Design review of a minibinder against the Dhrs4 protein

The residue that stands out at this site on the target, Dhrs4 from Bilateria, is an arginine. It sits on a helix beside isoleucine and leucine, a long positive charge next to greasy neighbours. Alongside runs a β-strand rich in valine and isoleucine, its backbone free to pair with a strand from a partner. A binder here has to deal with the charge, the grease and the open strand edge together. Every structure and every ranking below comes from computation; nothing was tested at the bench.

Target sequence: MQRAGLLLGSWTQAWKSVRMASSGVTRRNPLSNKVALVTASTDGIGFAIARRLAEDGAHVVVSSRKQENVDRAVATLQGEGLSVTGIVCHVGKPEDRERLVTTAVKLHQGIDILVSNAAVNPFFGNILDTTEEVWDKVLSINVKATAMLIKAVVPEMEKRGGGSVVIVSSIGAFTPFPVRS

Starting minibinder, 64 residues: SPLRIIAIRRLPDRGGYVVTIVDVLGPDSPIIPVERFRFRNGELVDYEAYDAPQDNLFEVLFGN

A model of the two together, with the target as the first chain:
């Protein structure tokens, strides 16, 4: 019995079937007309996620703290023929978070996908050597900024009938809802 | 280092959403452990756990 496999296969297959059945078009652009906002997305896994979303047809907003990194990421992805814009944002700053969301909505008339890539590991050594200050910074970036971004984005997603929130975190991430065993 | 990725998708029906938790264990791992929770009206109504091929990560997170 493949109960878990049947459930996963059904959702993946249903999405593929809708794309195949809708027009006979290629299997490209499963995210056509979707708008994705990806934080910390000018390098690393955030950049890889942003590229793949755009390759699948989404309009992608990349962001990071430094204009130079944003400009480079946008130029790279646009050079690949992808629909990408960039916004400088320090996710730890409330004003930057507000501007990120309002600008993305203004440019693309909504947001369907939020990828909060705030899995910052500022420590390169043994976890046992990690100080409270380093842990305070990690928790502030991974939890508070993500929570505030979700709070700002979810209303915009609901205006479009729903959406998806993806949280990329480091080891030790907690589950954001009660789990019953 | 290992990553935990949490995807939350709002279903079209009211009160419905799905939470998917994926662990990316490293570049050499052939699989990704997946947990999926379906909620309706704030209550857990379905749960599954399985391993998927690592190449399927994107479809697991963003596919329907």
């Amino acid at each position: 019995m493949q109960r878990a496999g049947l459930l996963l296969g059904s959702w993946t297959q249903a999405w593929k079937s809708v794309r195949m059945a809708s027009s006979g078009v290629t299997r490209r652009n499963p995210l056509s007309n979707k708008v994705a906002l990806v934080t910390a997305s000018t390098d690393g896994i955030g950049f890889a996620i942003a590229r793949r979303l755009a390759e699948d047809g989404a309009h992608v907003v990349v962001s990071s703290r430094k204009q130079e990194n944003v400009d480079r990421a946008v130029a790279t992805l646009q050079g690949e023929g992808l629909s990408v814009t960039g916004i400088v944002c320090h996710v730890g700053k409330p004003e930057d978070r507000e501007r990120l969301v309002t600008t993305a909505v203004k440019l693309h008339q909504g947001i369907d996908i939020l990828v909060s890539n705030a899995a910052v590991n500022p420590f390169f050594g043994n976890i046992l050597d990690t100080t409270e200050e380093v842990w305070d910074k990690v928790l502030s970036i991974n939890v508070k900024a993500t929570a505030m971004l979700i709070k700002a984005v979810v209303p915009e997603m609901e205006k479009r009938g729903g959406g998806s929130v993806v949280i990329v975190s480091s080891i030790g991430a907690f589950t954001p809802f009660p789990v019953r065993s | 280092s290992p990553l935990r990725i949490i995807a939350i998708r709002r279903l079209p029906d009211r009160g419905g959403y799905v939470v998917t938790i994926v662990d990316v264990l490293g570049p050499d791992s052939p699989i990704i452990p997946v947990e999926r929770f379906r909620f309706r009206n704030g209550e857990l109504v379905d749960y599954e756990a399985y391993d998927a091929p690592q190449d399927n990560l994107f479809e697991v997170l963003f596919g329907n």

The arginine is target Arg52, and the strand runs from target Gly163 to Ser169. In the starting model, the binder's first strand lay along that edge. The backbones of binder Arg4, Ile6, Ile8 and Arg10 hydrogen-bonded with those of target Ser169, Ile167, Val165 and Gly163. Binder Arg10 also formed a salt bridge with target Glu158. From the binder's C-terminal helix, Phe58 lay against target Leu31, Arg52, Leu53 and Asp56, Glu59 formed a salt bridge with Arg52, and Phe62 filled a greasy pocket made by Leu53, Ile113, Val115 and Val166.

Trial 1 combined two mutations in the binder, arginine 36 to asparagine on its third strand and phenylalanine 58 to alanine on its helix. The pair ranked worse than the starting design, which stayed the best design so far. Arg36 had no lasting contact with the target, whereas Phe58 covered Leu31, Arg52, Leu53 and Asp56. The variant's new contacts could not be modelled with confidence. Alanine is probably too small to cover what the aromatic ring covered, though the two mutations were not separated.

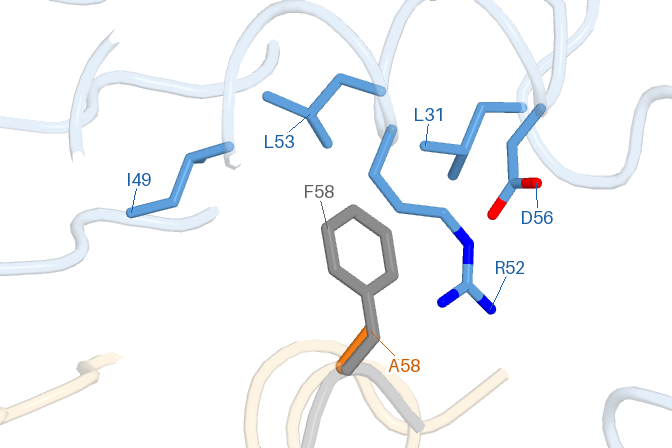
Close-up of phenylalanine 58 to alanine, with target Leu31, Ile49, Arg52, Leu53 and Asp56. Each close-up shows one of several predicted models, with close polar atoms joined by dashes; only those that persist from model to model count as bonds in the text.

Trial 2 was a single mutation, glycine 26 to aspartate, in a binder loop. It ranked level with the best design so far, which was kept. Neither the glycine nor the aspartate held any lasting contact with the target. The binder moved a little, and its Ser1 gained a hydrogen bond to target Ser170. A side chain with nothing to touch would be expected to change little, which fits the tie.

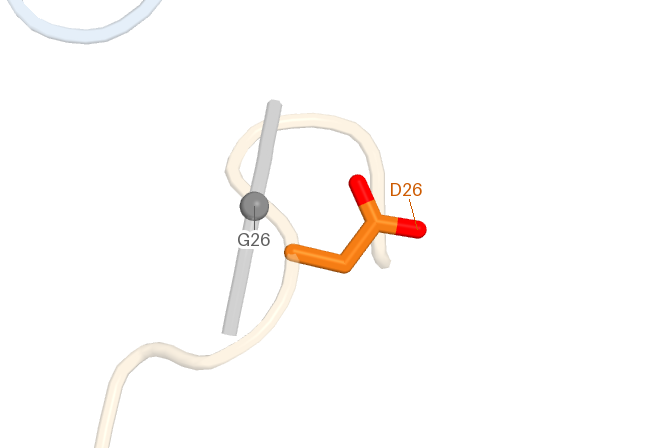
Close-up of glycine 26 to aspartate, where no target residue is close enough to be drawn.

Trial 3 paired arginine 9 to valine, on the binder's first strand, with glutamate 59 to aspartate, on its helix. By the model, the variant was about as likely to bind as the best design so far, and it was not carried forward. Position 9 only grazed target Gly163 and Ser164, before and after. At position 59 the salt bridge with target Arg52 disappeared, perhaps because aspartate is shorter by one carbon. Binder Arg10 also lost its packing against target Glu158 as the pose moved. That the ranking held suggests the bridge to Arg52 added little.

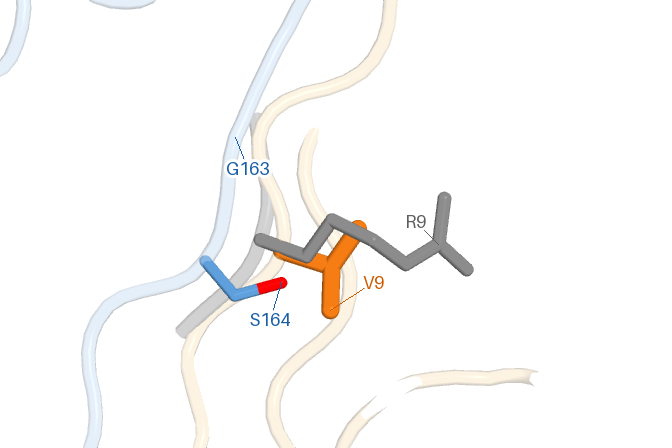
Close-up of arginine 9 to valine, with target Gly163 and Ser164.

Trial 4 changed proline 27 to glutamate, in the same binder loop as Gly26. It ranked better and became the best design so far. The proline had held no lasting contact; the glutamate rested against target Ala14, near the target's N-terminus, and the whole pose shifted slightly. One contact with a small alanine is thin evidence, so the contacts do not really explain the gain.

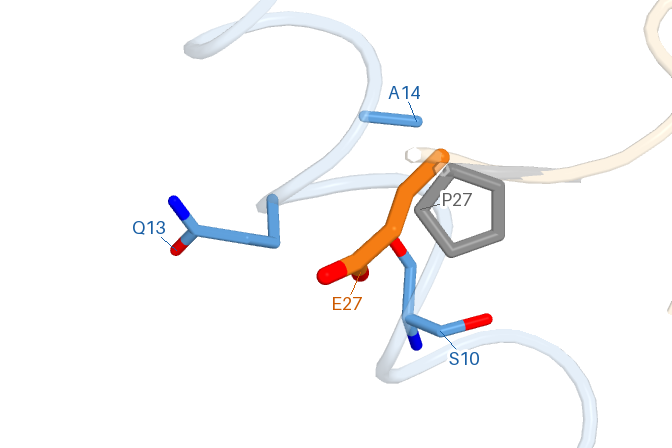
Close-up of proline 27 to glutamate, with target Ser10, Gln13 and Ala14.

Trial 5, built on that design, joined leucine 25 to proline with glycine 26 to aspartate, neighbours in the binder loop. The result was no real change in rank, and the best design so far stayed put. Leu25 had lightly touched target Ile171 and Gly26 had brushed Trp11; both touches were lost. Elsewhere, binder Leu3 exchanged target Ile45 for Ser170, Glu27 came to rest on Leu6, and Phe58 reached Asp56. Small losses and small gains may simply have cancelled.

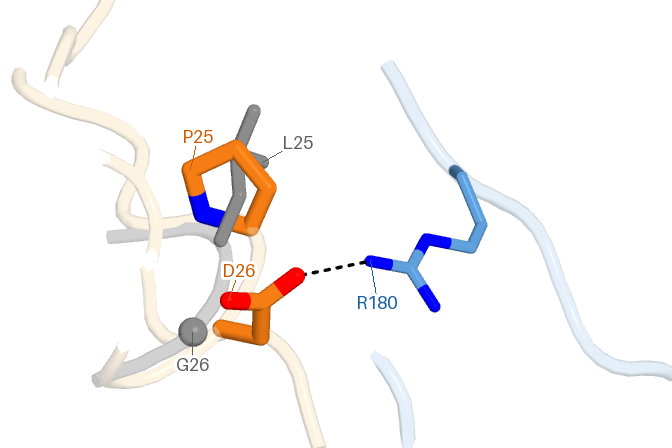
Close-up of leucine 25 to proline and glycine 26 to aspartate, with target Arg180.

Trial 6 was aspartate 23 to glutamate, on the binder's second strand. It ranked far worse and was dropped. The aspartate had packed against target Ile171; with glutamate, the model gave no contact at this position that could be trusted. The charge is the same in both, so the likelier culprit is size: the longer side chain may not fit where the shorter one sat.

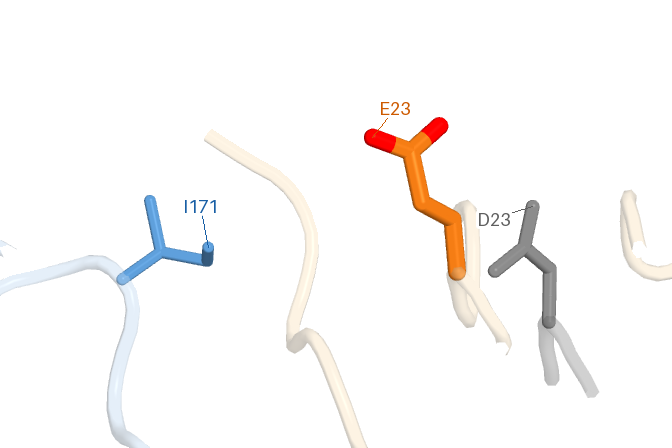
Close-up of aspartate 23 to glutamate, with target Ile171.

Trial 7 put a charge in the middle of the binder's pairing strand, isoleucine 8 to lysine. The model rated it about as likely to bind as the best design so far, which remained in place. Ile8 had shared a backbone hydrogen bond with target Val165, and Lys8 had no lasting contact at all. The binder, however, was now modelled in a different pose. The tie therefore says little about whether lysine could be tolerated in the original arrangement.

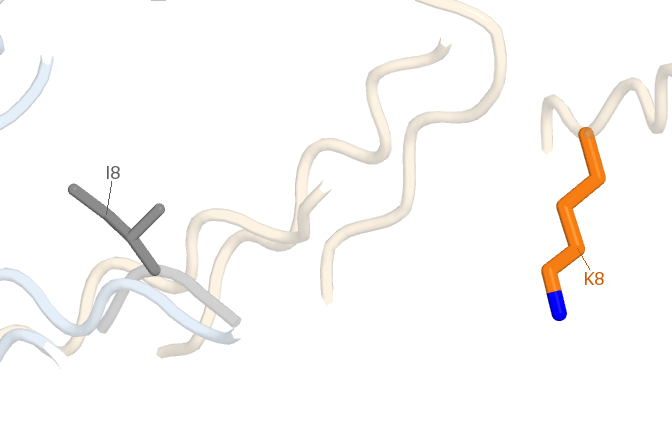
Close-up of isoleucine 8 to lysine, where no target residue is close enough to be drawn.

Trial 8 changed proline 2 to alanine, near the binder's N-terminus. It came out even with the best design so far and was not adopted. The proline had packed against target Ile171, while the smaller alanine only skimmed it. In the shifted pose, binder Ile5 gained packing on target Val168, which may have made up for the loss.

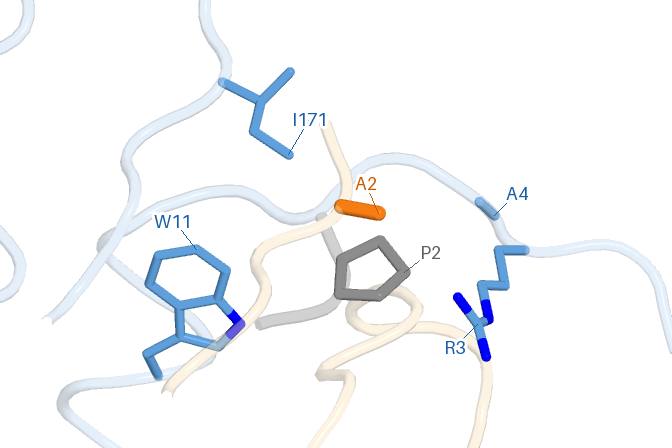
Close-up of proline 2 to alanine, with target Arg3, Ala4, Trp11 and Ile171.

Trial 9 brought back aspartate 23 to glutamate, this time with serine 1 to asparagine at the start of the binder. The pair ranked worse, leaving the best design so far unchanged. Ser1 had made only light contact with target Leu7 and Trp11, and Asp23 had again packed on Ile171. Neither replacement could be placed reliably. Since the glutamate alone had already ranked far worse, it probably accounts for much of this drop; the effect of Asn1 stays unknown.

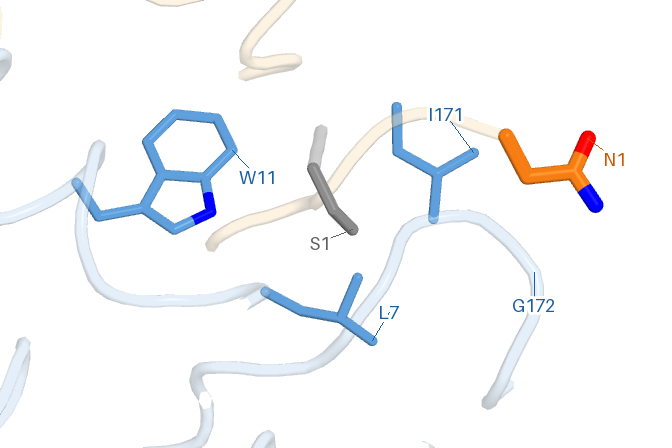
Close-up of serine 1 to asparagine, with target Leu7, Trp11, Ile171 and Gly172.

Trial 10 combined arginine 10 to isoleucine, on the binder's first strand, with aspartate 55 to glutamate, on its helix. It ranked better and became the best design so far. The arginine's salt bridge with target Glu158 was gone, but the isoleucine packed on Val154 and Gly162 and kept the backbone hydrogen bond with Gly163. Asp55 had rested on Val18 and Ala21, and Glu55 held nothing steady. A greasy side chain suits Val154, which may be worth more than the lost bridge, although the two mutations were never tested apart.

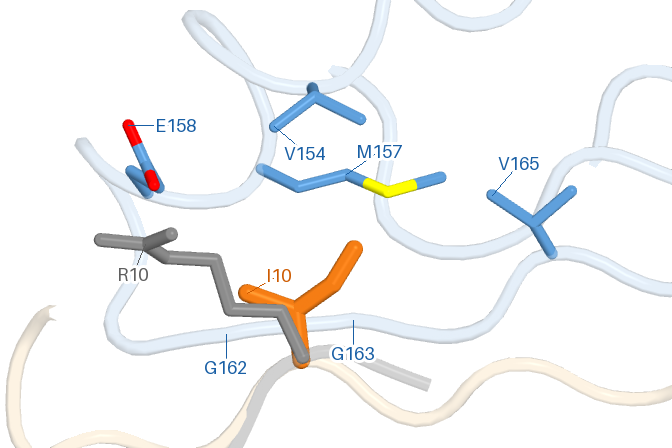
Close-up of arginine 10 to isoleucine, with target Val154, Met157, Glu158, Gly162, Gly163 and Val165.

Trial 11 changed two neighbours on that strand, arginine 9 to isoleucine and the new isoleucine 10 to proline. The variant ranked far worse, and the best design so far held. Arg9 had merely grazed target Gly163 and Ser164, while Ile10 had both its packing and its backbone hydrogen bond. No reliable contacts were modelled for either replacement. Proline generally suits a β-strand poorly, so it is the likelier cause, but the pair was not split.

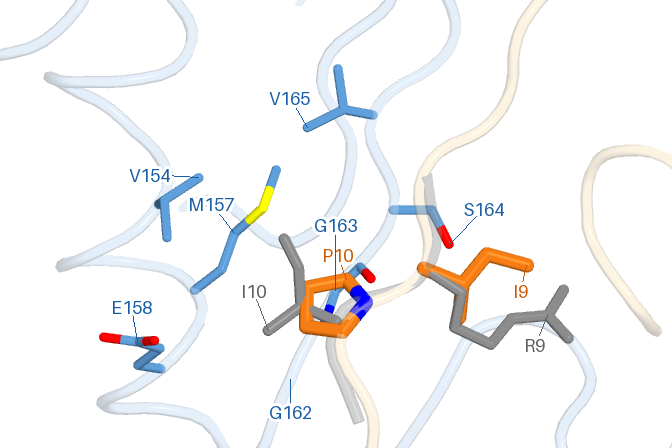
Close-up of arginine 9 to isoleucine and isoleucine 10 to proline, with target Val154, Met157, Glu158, Gly162, Gly163, Ser164 and Val165.

Trial 12 joined arginine 9 to glutamate with glycine 63 to phenylalanine, next to the binder's C-terminus. By the model this variant was more likely to bind, and it became the best design so far. Position 9 went on lightly touching target Gly163 and Ser164. The clear change was at position 63, where a glycine without lasting contacts gave way to a ring packed on Pro30 and Leu31. New greasy contact is a plausible reason for the gain, though Glu9 may have contributed.

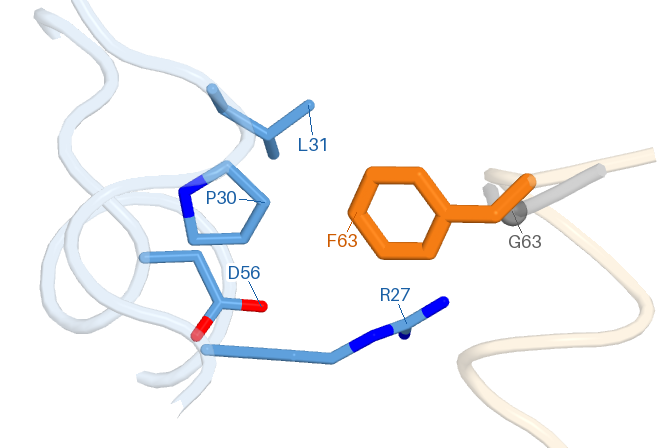
Close-up of glycine 63 to phenylalanine, with target Arg27, Pro30, Leu31 and Asp56.

Trial 13 paired leucine 11 to lysine, in a binder loop, with leucine 57 to phenylalanine, on its helix. It ranked far worse and was set aside. Both leucines had made only slight contact, Leu11 with target Gly161 and Leu57 with Trp15, and neither new side chain could be placed with confidence. Such light contacts do not explain so large a fall, nor show which mutation caused it.

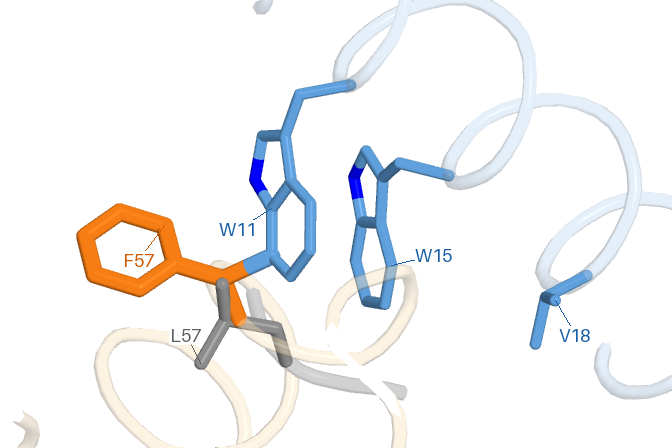
Close-up of leucine 57 to phenylalanine, with target Trp11, Trp15 and Val18.

Trial 14 was leucine 3 to asparagine, at the start of the binder's first strand. It ranked worse, so the best design so far was kept. The leucine had packed on target Trp11; the asparagine only brushed Ser169 and Ser170. A polar side chain is a poor substitute for a greasy one against tryptophan, which probably explains the loss.

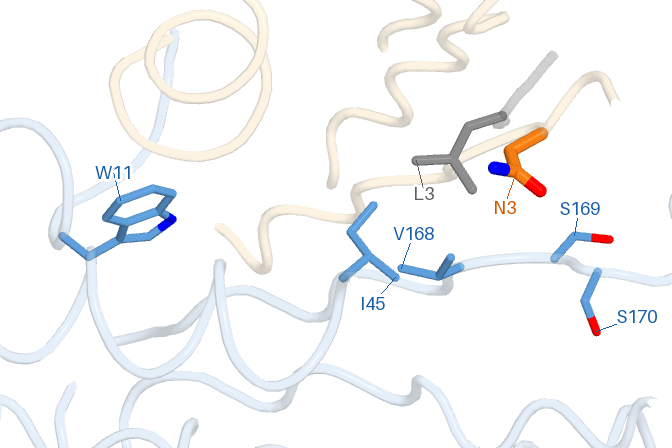
Close-up of leucine 3 to asparagine, with target Trp11, Ile45, Val168, Ser169 and Ser170.

Trial 15 changed alanine 7 to arginine, in the middle of the same strand. It ranked better and became the best design so far. The alanine had barely met target Val165 and Val166, whereas the arginine hydrogen-bonded to Ser164 and packed on Val166. Binder Phe62 also gained Ile49, while the salt bridge from Glu59 to target Arg52 was lost. The arginine is long enough to offer both polar and greasy contact, a likely reason for the gain.

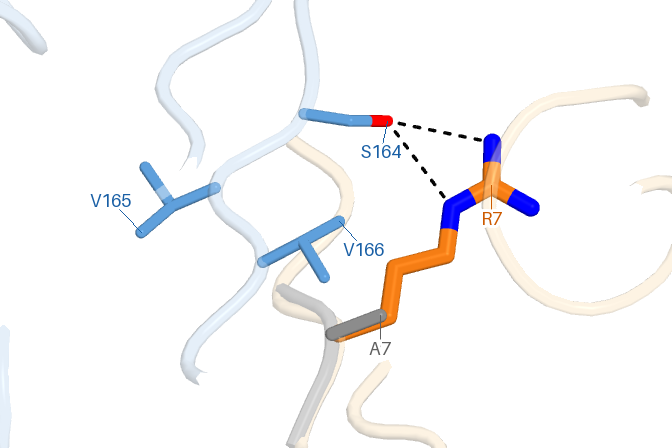
Close-up of alanine 7 to arginine, with target Ser164, Val165 and Val166.

Trial 16 put leucine 3 to asparagine together with glycine 26 to aspartate. The pair ranked far worse, and the best design so far stood. Leu3 now packed on target Ser170, and Gly26 touched nothing steadily; neither replacement could be placed reliably. Asparagine 3 had ranked worse alone and aspartate 26 had ranked level alone, so the lost leucine is the likelier cause.

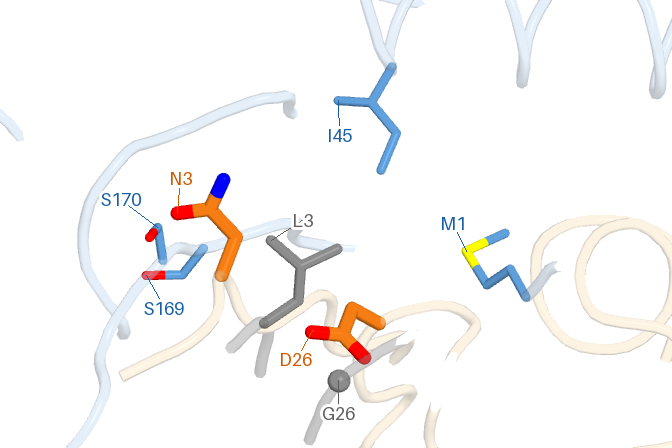
Close-up of leucine 3 to asparagine and glycine 26 to aspartate, with target Met1, Ile45, Ser169 and Ser170.

The overall best was therefore the design from trial 15, which ranked far better than the start. It carried six mutations: alanine 7 to arginine, arginine 9 to glutamate, arginine 10 to isoleucine, proline 27 to glutamate, aspartate 55 to glutamate and glycine 63 to phenylalanine.

Final design: SPLRIIRIEILPDRGGYVVTIVDVLGEDSPIIPVERFRFRNGELVDYEAYDAPQENLFEVLFFN

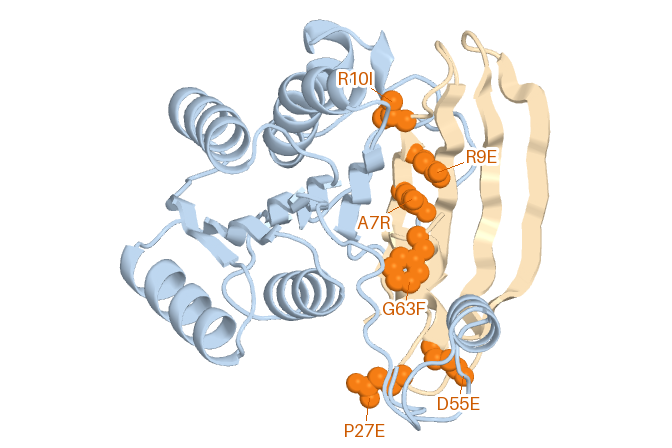
The whole final complex, with the target in pale blue, the binder in pale orange and the side chains that differ from the start as orange spheres.

What this target wants from a binder, as far as the predictions go, is first a strand along its open edge. In the final model, the backbones of binder positions 4, 6, 8 and 10 pair with target Ser169, Ile167, Val165 and Gly163. Position 3 favors a greasy leucine, and asparagine there lost ground both times. Position 7 favors a long arginine that can reach Ser164 and Val166. Position 10 appears to favor isoleucine near Val154 and Gly162, with the caveat that it arrived alongside another mutation. Proline there is best avoided, though that too was seen only in a pair.

On the helix side, the predictions favor aromatic rings: Phe58 against Arg52 and Leu53, Phe62 in the pocket of Ile49, Leu53, Ile113, Val115 and Val166, and probably Phe63 on Pro30 and Leu31. Arg52 seems better treated as a surface to cover than as a charge to pair, since its salt bridge was lost once without cost and once alongside a gain. Position 23 should stay aspartate rather than glutamate. Glutamate at position 27 was favored for reasons the contacts leave open, while positions 2 and 26 tolerated the single changes tried. Changing Leu11 to lysine and Leu57 to phenylalanine together is also best avoided until the two are tested apart.